# Reshaping a nanobody against the NUDIX enzyme YjhB

The surface this nanobody covers is a patch of strands and loops, where aromatic side chains lie among acidic and basic ones. It belongs to YjhB, a NUDIX-family ADP-ribose pyrophosphatase from Aestuariispira insulae.

Target sequence: MIMADGERFKLPASVFVMAREAGRVLLLRRNNTGWMDGHFSLPAGRIKGGETLVSAARRELEEETSLVAKESALFLAHVLHSRNEDGQEWTGYFFECSRFDGSPYLNEPNKHDRLGWYEADQYPSPLVPYVAQALSAIRCSQPFSAYGWAATG

Starting nanobody: QVQLQESGGGLVQAGGSLRLSCTVSGRTSGPNLMGWFRQAAGKGREFVAAMSLKTGKTYHTDSVKGRFTISKDSAKNTMYLQMNSLKPEDTAVYYCAHIDFDDPFDFLDDAVNWGQGTQVTVSS

Backbone model:
């Protein structure tokens, strides 16, 4: 649909949390969502109005895993600009977090069926492809990447 | 201003079929996706199926893949869910909604403009 005159392009923001413990990263396997089921991803979600990006990251981590972190323990590590086959765009903000309270638990069992700590050279397969790209970029200290732009033309 | 209305629910025997309709009224320059969701008694809403209005690409949760087909009739501003081979576990209130984005986090979290719902009951 062609946008009416005066409408602004909108770029949604989503947050991801790379929780780390003893060199391992917490990953969750998607299930029953209709998209990339069987693939591992990070705790993540869309921002809601009235919150900062770091507040959203803290909230999503707790909502999906029960892990509780202070905002001061969340550090932005990577920004990913995604474009899908339909030309829809979003920006992902990937935070690292190494200090938190609690033990991880699947709080949304209707959306994820597995949760675990994985070494970087032993990540489970398959990962959601943009998550795999972001994790690789973080390891290489790259602050930005684009996903899906070359493939969608 | 945008309103979605579901219809076509009812009581059906296991193995039977139903077709749900979702009619869009009001002026809309709405999101690129529309979808079906359901809520069984005592449970949260869950994603069932979605369709890109731009490309026609469809998405289905694993439990309905191969049994449910989502389609549209643009001339009538209506989206359909054809449900075949129904099972008692398909019993739920079914809702339609727009989905703001077709990106990979959670169709349910991106759902807006919810309809009122229609009950589907599958007896064994």
């Amino acid at each position: 649909m062609i946008m009416a005159d005066g409408e602004r392009f909108k770029l949604p923001a989503s947050v991801f949390v790379m929780a780390r413990e003893a060199g391992r990263v917490l990953l969750l396997r998607r299930n029953n969502t209709g998209w990339m089921d069987g693939h591992f991803s990070l705790p993540a979600g869309r921002i809601k109005g009235g919150e900062t990006l770091v507040s959203a990251a803290r909230r999503e981590l707790e909502e999906e895993t029960s892990l509780v972190a202070k905002e001061s323990a969340l550090f932005l590590a990577h920004v990913l600009h995604s474009r899908n086959e339909d030309g829809q765009e979003w920006t992902g903000y990937f935070f690292e977090c190494s200090r938190f309270d609690g033990s991880p638990y699947l709080n949304e069992p209707n959306k994820h069926d597995r949760l675990g700590w994985y070494e970087a050279d032993q990540y489970p397969s398959p990962l959601v492809p943009y998550v795999a790209q972001a994790l690789s970029a973080i390891r290489c200290s790259q602050p930005f990447s684009a996903y899906g732009w070359a493939a969608t033309g | 201003q945008v309103q979605l209305q579901e219809s076509g629910g009812g009581l059906v025997q296991a193995g039977g079929s139903l077709r749900l309709s979702c009619t869009v009224s009001g002026r809309t320059s709405g999101p690129n996706l529309m979808g079906w969701f359901r809520q069984a008694a005592g449970k949260g809403r869950e994603f069932v199926a979605a369709m890109s209005l731009k490309t026609g690409k469809t998405y289905h949760t694993d439990s309905v893949k191969g049994r449910f087909t989502i389609s549209k009739d643009s001339a009538k501003n209506t989206m359909y869910l054809q449900m075949n081979s129904l099972k008692p576990e398909d019993t739920a209130v079914y809702y339609c909604a727009h989905i703001d984005f077709d990106d990979p986090f959670d169709f349910l979290d991106d759902a807006v403009n919810w309809g009122q719902g229609t009950q589907v009951t599958v007896s064994s």

Nothing here is measured: the structures are computed, and the effect of each swap is inferred from how a model judges the interface. Residues are numbered sequentially along each chain, not by an antibody scheme. Each mutant is built on and compared with the baseline, the best design up to that point.

## S52→V

The binder's S52, in CDR2, hydrogen bonds to D86 on a target loop. Putting valine here is expected to reduce affinity, so serine stays. Valine still touches D86 but has no hydroxyl to offer, probably leaving the carboxylate against a greasy group instead of a polar partner.

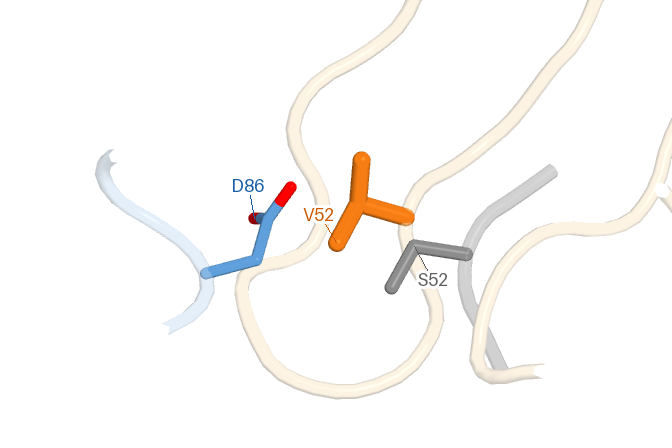
S52→V beside target D86, with the old side chain in gray, the new one in orange and target residues in blue. Dashes in these pictures mark polar contacts in a single prediction; the text goes by what most predictions agree on, which may be fewer bonds.

## K57→S

Further along CDR2, K57 forms a salt bridge with target E85. The swap to serine is a predicted loss and is dropped. Serine only grazes E85, and the framework's contacts with target N32 and T33 also go. A short, neutral side chain apparently cannot replace lysine's reach and charge.

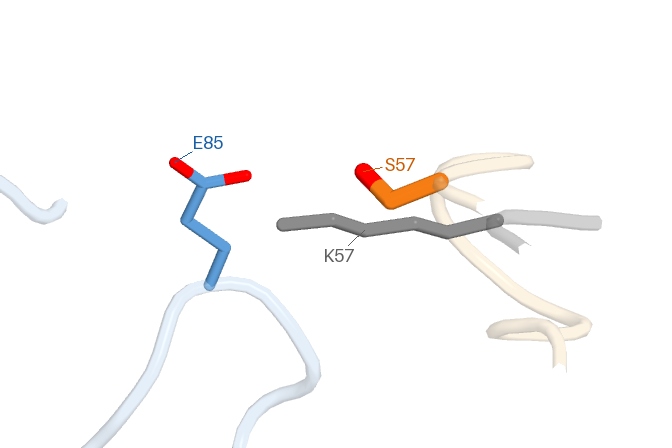
K57→S next to target E85.

## D103→N

In CDR3, D103 rests against target W90 and hydrogen bonds to it. Asparagine is predicted to be neutral, and the baseline is unchanged. The new residue leans on target R46 instead. At this stage the negative charge seems dispensable, at least when the replacement is polar and similar in size.

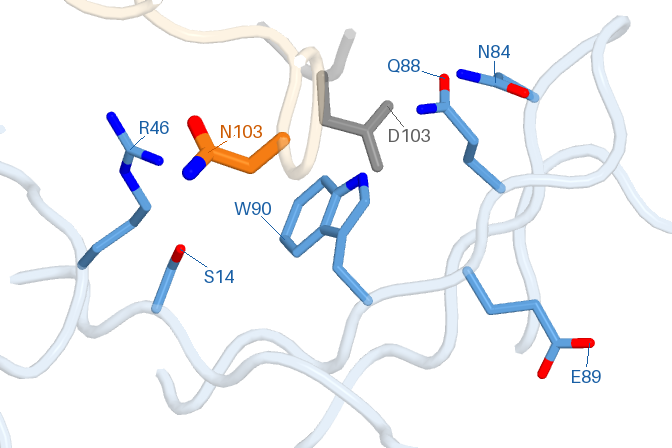
D103→N among target S14, R46, N84 and W90.

## D102→R

The binder's D102 hydrogen bonds to target N84 but also presses against D86, a like charge. Reversing the charge brings no predicted gain or loss, so aspartate remains. Arginine lies against target P12 and forms no salt bridge. Relief from repulsion may simply offset the lost hydrogen bond.

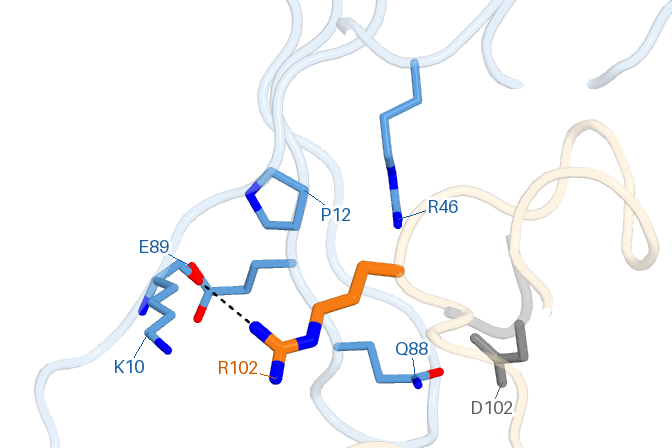
D102→R near target K10, P12, R46 and E89, with the old binder laid onto the new pose.

## T55→S, D102→T and F105→L

T55 in CDR2 hydrogen bonds to target D86, while D102 sits by N84 and D86. F105 in CDR3 nestles among target S14, F16, A44 and W90, its backbone bonded to R30. Together, the swaps are expected to enhance affinity, and this mutant becomes the baseline.

S55 hardly reaches D86. T102 touches target P12 and hydrogen bonds to R46, and L105 keeps the backbone bond to R30 while meeting W35. Removing an acid from beside D86 or slimming position 105 could help, but no swap can be credited separately.

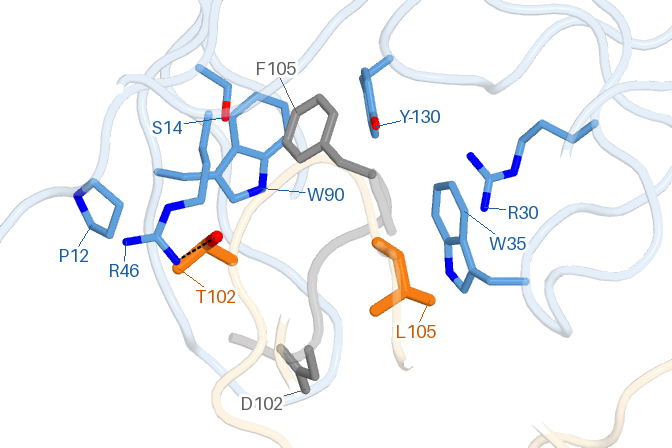
F105→L and D102→T amid target P12, R30, W35, R46 and W90.

## K57→D

This swap puts an acid in place of the binder lysine that pairs with target E85. The predicted loss is large, and lysine is retained. Aspartate finds no stable partner, and the binder's Y59 loses touch with target W35. Serine only removed the attraction, whereas aspartate may add repulsion, which would explain its heavier cost.

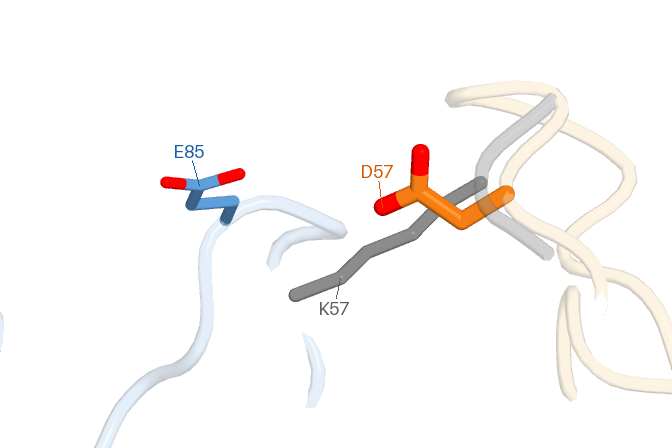
K57→D by target E85.

## S52→D

Aspartate now replaces the CDR2 serine that hydrogen bonds to target D86. It is predicted to be deleterious and is not kept. The swap sets one negative charge close to another, and new contacts elsewhere with target N32 and K111 do not make up the difference. Both valine and aspartate lack serine's hydrogen bond donor, the likeliest common cause.

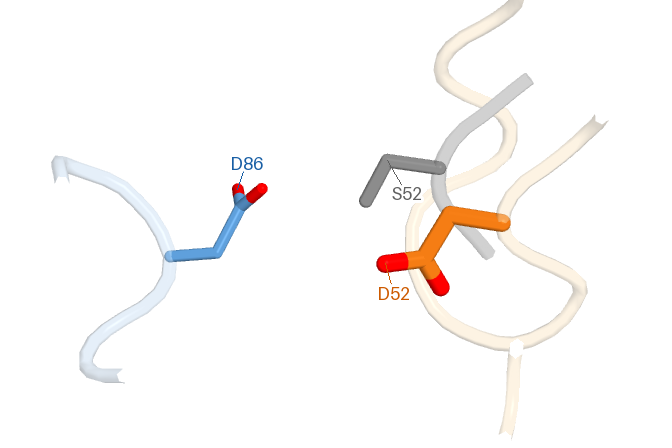
S52→D facing target D86.

## P104→G

P104 in CDR3 lies against A44 and G45 on a target strand. Glycine gives a predicted gain and joins the baseline.

The G104 backbone hydrogen bonds to target R30, and the backbone of D103 gains a bond to Y130. In this new baseline, it is L105 that covers A44 and G45, along with F16. Proline restricts the backbone and glycine frees it, so the loop can probably settle into a better fit.

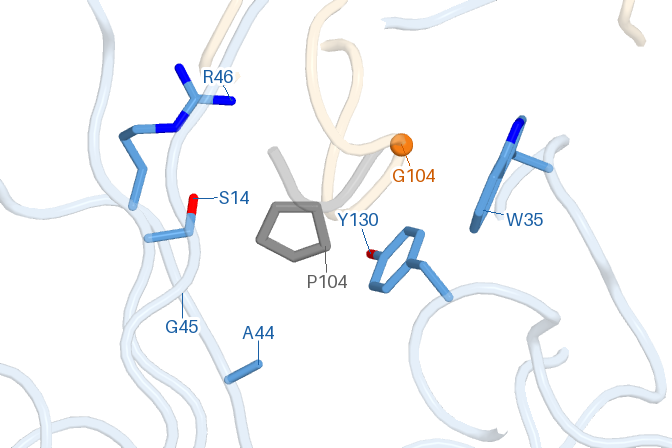
P104→G near target W35, A44, G45 and Y130.

## D100→T, G104→Q and F107→I

All these positions are in CDR3. D100 only brushes target Q88, G104 bonds to R30 through its backbone, and F107 covers G34 and W35. The combination is expected to reduce affinity sharply and is set aside.

T100 remains marginal, and Q104 keeps the R30 bond while touching W35. I107 holds W35 but not G34. A stiffer loop or the missing aromatic ring might be responsible, though the effects cannot be separated.

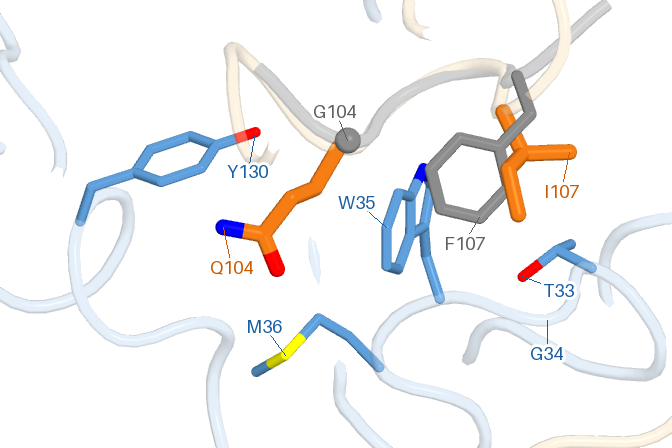
G104→Q and F107→I beside target T33, G34 and W35.

## T102→D, G104→L and L105→F

In the baseline, T102 hydrogen bonds to target R46 and the binder's backbone there bonds to W90. G104 bonds to target R30, and L105 sits on F16, A44 and G45. This mutant is predicted to be strongly deleterious, so none of its swaps carries forward.

D102 makes only faint contact with R46 and W90. L104 takes over F16, while F105 has just a backbone bond to R30. Adjacent bulky residues may crowd the site, but the change at 102 could matter too.

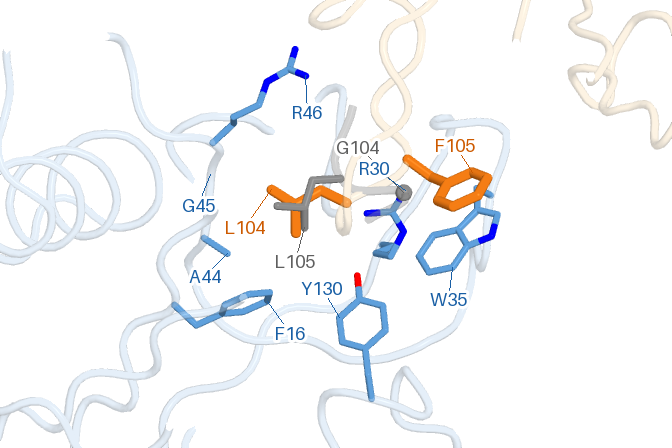
L105→F and G104→L around target F16, R30, A44 and G45.

## L105→P

Here the only change is to the binder leucine covering target F16, A44 and G45. Proline is a predicted loss, and leucine stays. P105 still meets A44 and G45 and bonds to R30 through its backbone, but it misses F16. Nearby, G104 loses its bond to R30 and D103 lets go of S14 and R46, suggesting that the rigid ring distorts the loop.

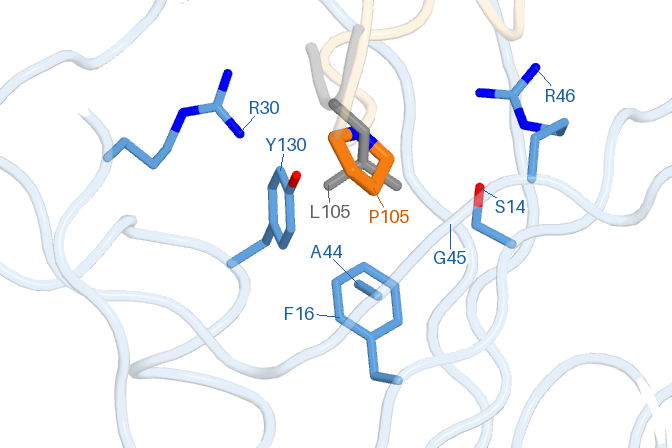
L105→P with target F16, R30, A44 and G45.

## L105→I

The same leucine, on F16, A44 and G45, is exchanged for its isomer. Expected affinity is about the same, and the baseline keeps leucine. Isoleucine touches the same target residues and makes a backbone bond to R30. The site seems to accept either branching pattern in a medium-sized hydrophobic side chain.

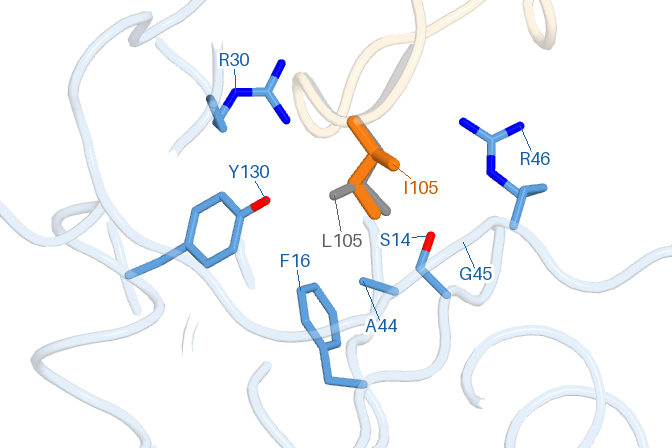
L105→I against target F16, A44 and G45, near R30.

## D110→E

D110, late in CDR3, forms a salt bridge with target R46. Lengthening it to glutamate is predicted to be beneficial, and E110 enters the baseline.

The bridge persists, while D103 gives up its own bridge to R46. The binder's N32, in CDR1, gains a hydrogen bond to target Q88, and K54 in CDR2 gains one to the D86 backbone. The extra methylene may let the binder reach R46 while seating its other loops more comfortably.

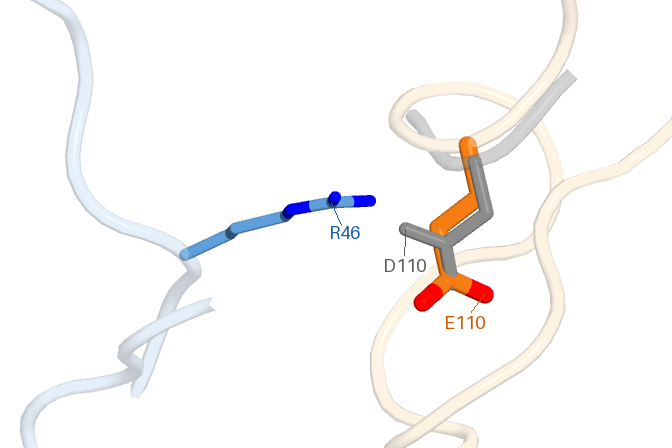
D110→E alongside target R46.

## D100→Q

The binder's D100 is now only in glancing contact with target R46. Glutamine brings a large predicted loss and is discarded. Q100 makes a backbone bond to target Q88, but the binder's N32 loses its hydrogen bonds to D86 and Q88. The sparse contacts of D100 do not explain so large an effect, though it may help shape the loops.

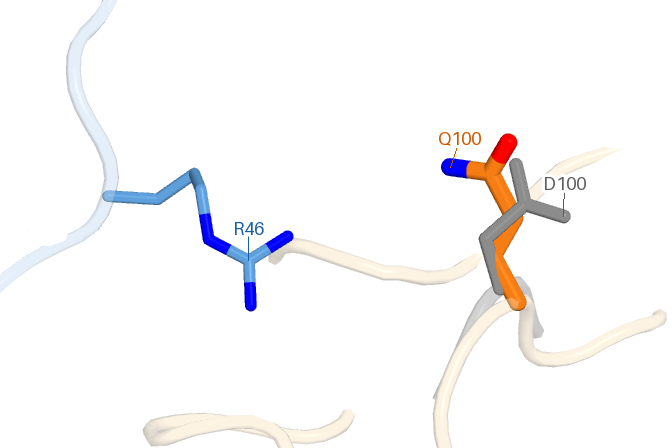
D100→Q near target R46.

## E110→Y

Tyrosine replaces the binder glutamate that pairs with target R46. The swap is predicted to be neutral, leaving E110 in place. The ring lies against the arginine, and such aromatic contact may substitute for the salt bridge. Since glutamate beats aspartate and tyrosine matches glutamate, reach may count for more than charge here.

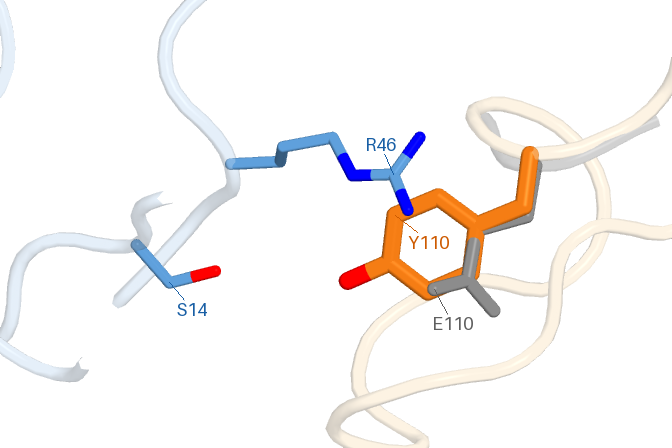
E110→Y with target R46 and S14.

## F101→W

F101 in CDR3 rests on target W35, and its backbone bonds to N84. The larger ring is expected to reduce affinity, so phenylalanine remains. Tryptophan preserves both contacts, but its neighbours shift: T102 loses its backbone bond to N84, and D103 leaves S14 and W90 for W35 and N84. The added bulk probably pushes the loop out of position.

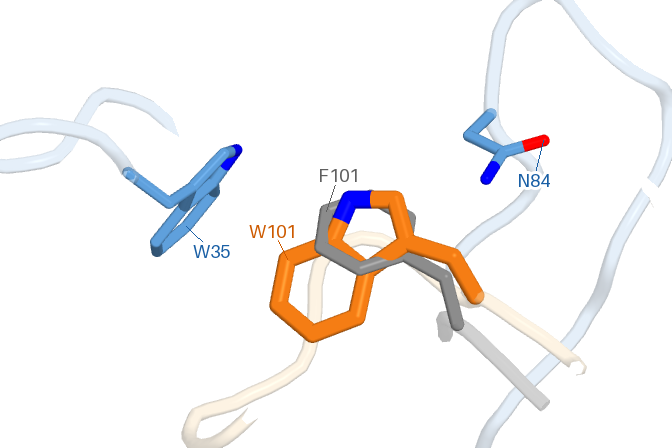
F101→W by target W35 and N84.

## D103→R

In the current baseline, D103 hydrogen bonds to target S14, leans on W90 and bonds to Y130 through its backbone. Arginine is predicted to be highly deleterious and is not adopted. It keeps those contacts but brings its positive charge up against target R46, and the framework loses its hold on target N32. Asparagine was tolerated in the starting design, so added bulk and repulsion are likelier causes than the missing acid.

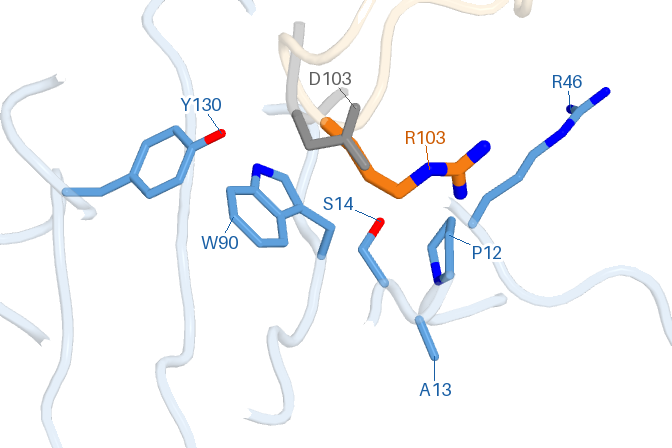
D103→R among target S14, R46, W90 and Y130.

## The final design

The best design overall carries T55→S, D102→T, P104→G, F105→L and D110→E. It shows a large predicted gain over the start, and its interface is modelled with confidence.

Final nanobody: QVQLQESGGGLVQAGGSLRLSCTVSGRTSGPNLMGWFRQAAGKGREFVAAMSLKSGKTYHTDSVKGRFTISKDSAKNTMYLQMNSLKPEDTAVYYCAHIDFTDGLDFLDEAVNWGQGTQVTVSS

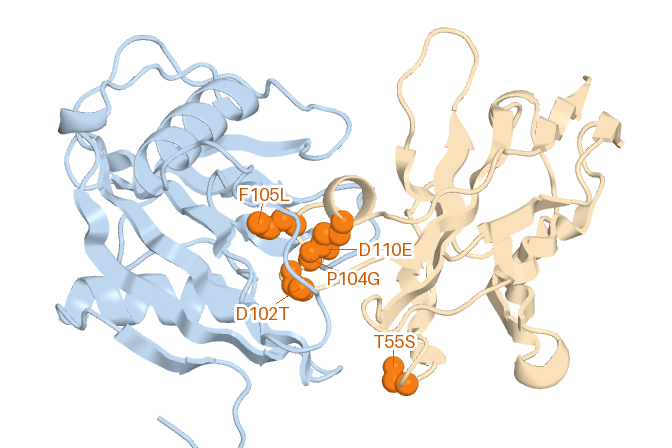
The whole final complex, with the target in pale blue, the binder in pale orange and side chains that differ from the start as orange spheres.

## What this target wants

At the target's acidic loop, the predictions favor a small hydrogen bond donor at binder position 52 for D86 and a long, positive side chain at 57 for E85. Acids fare poorly at both positions. The binder's K54 and N32 add polar contacts with D86, while framework residues 61 to 63 meet the target's N32.

CDR3 carries most of the remaining interface, often through backbone bonds to target R30, N84, W90 and Y130. The predictions favor a compact polar residue at 103, glycine at 104, and leucine or isoleucine at 105 to cover F16, A44 and G45. Position 110 does best with glutamate or tyrosine reaching target R46. The binder's F101, F107 and Y59 gather around target W35, T102 lies on W90, and D106 pairs with K111, though the individual worth of most of these is untested.

The predictions argue against proline at 104 or 105, a larger ring at 101, and arginine at 103 beside the target's R46. They also favor leaving D100 alone, even though it makes little direct contact with the target.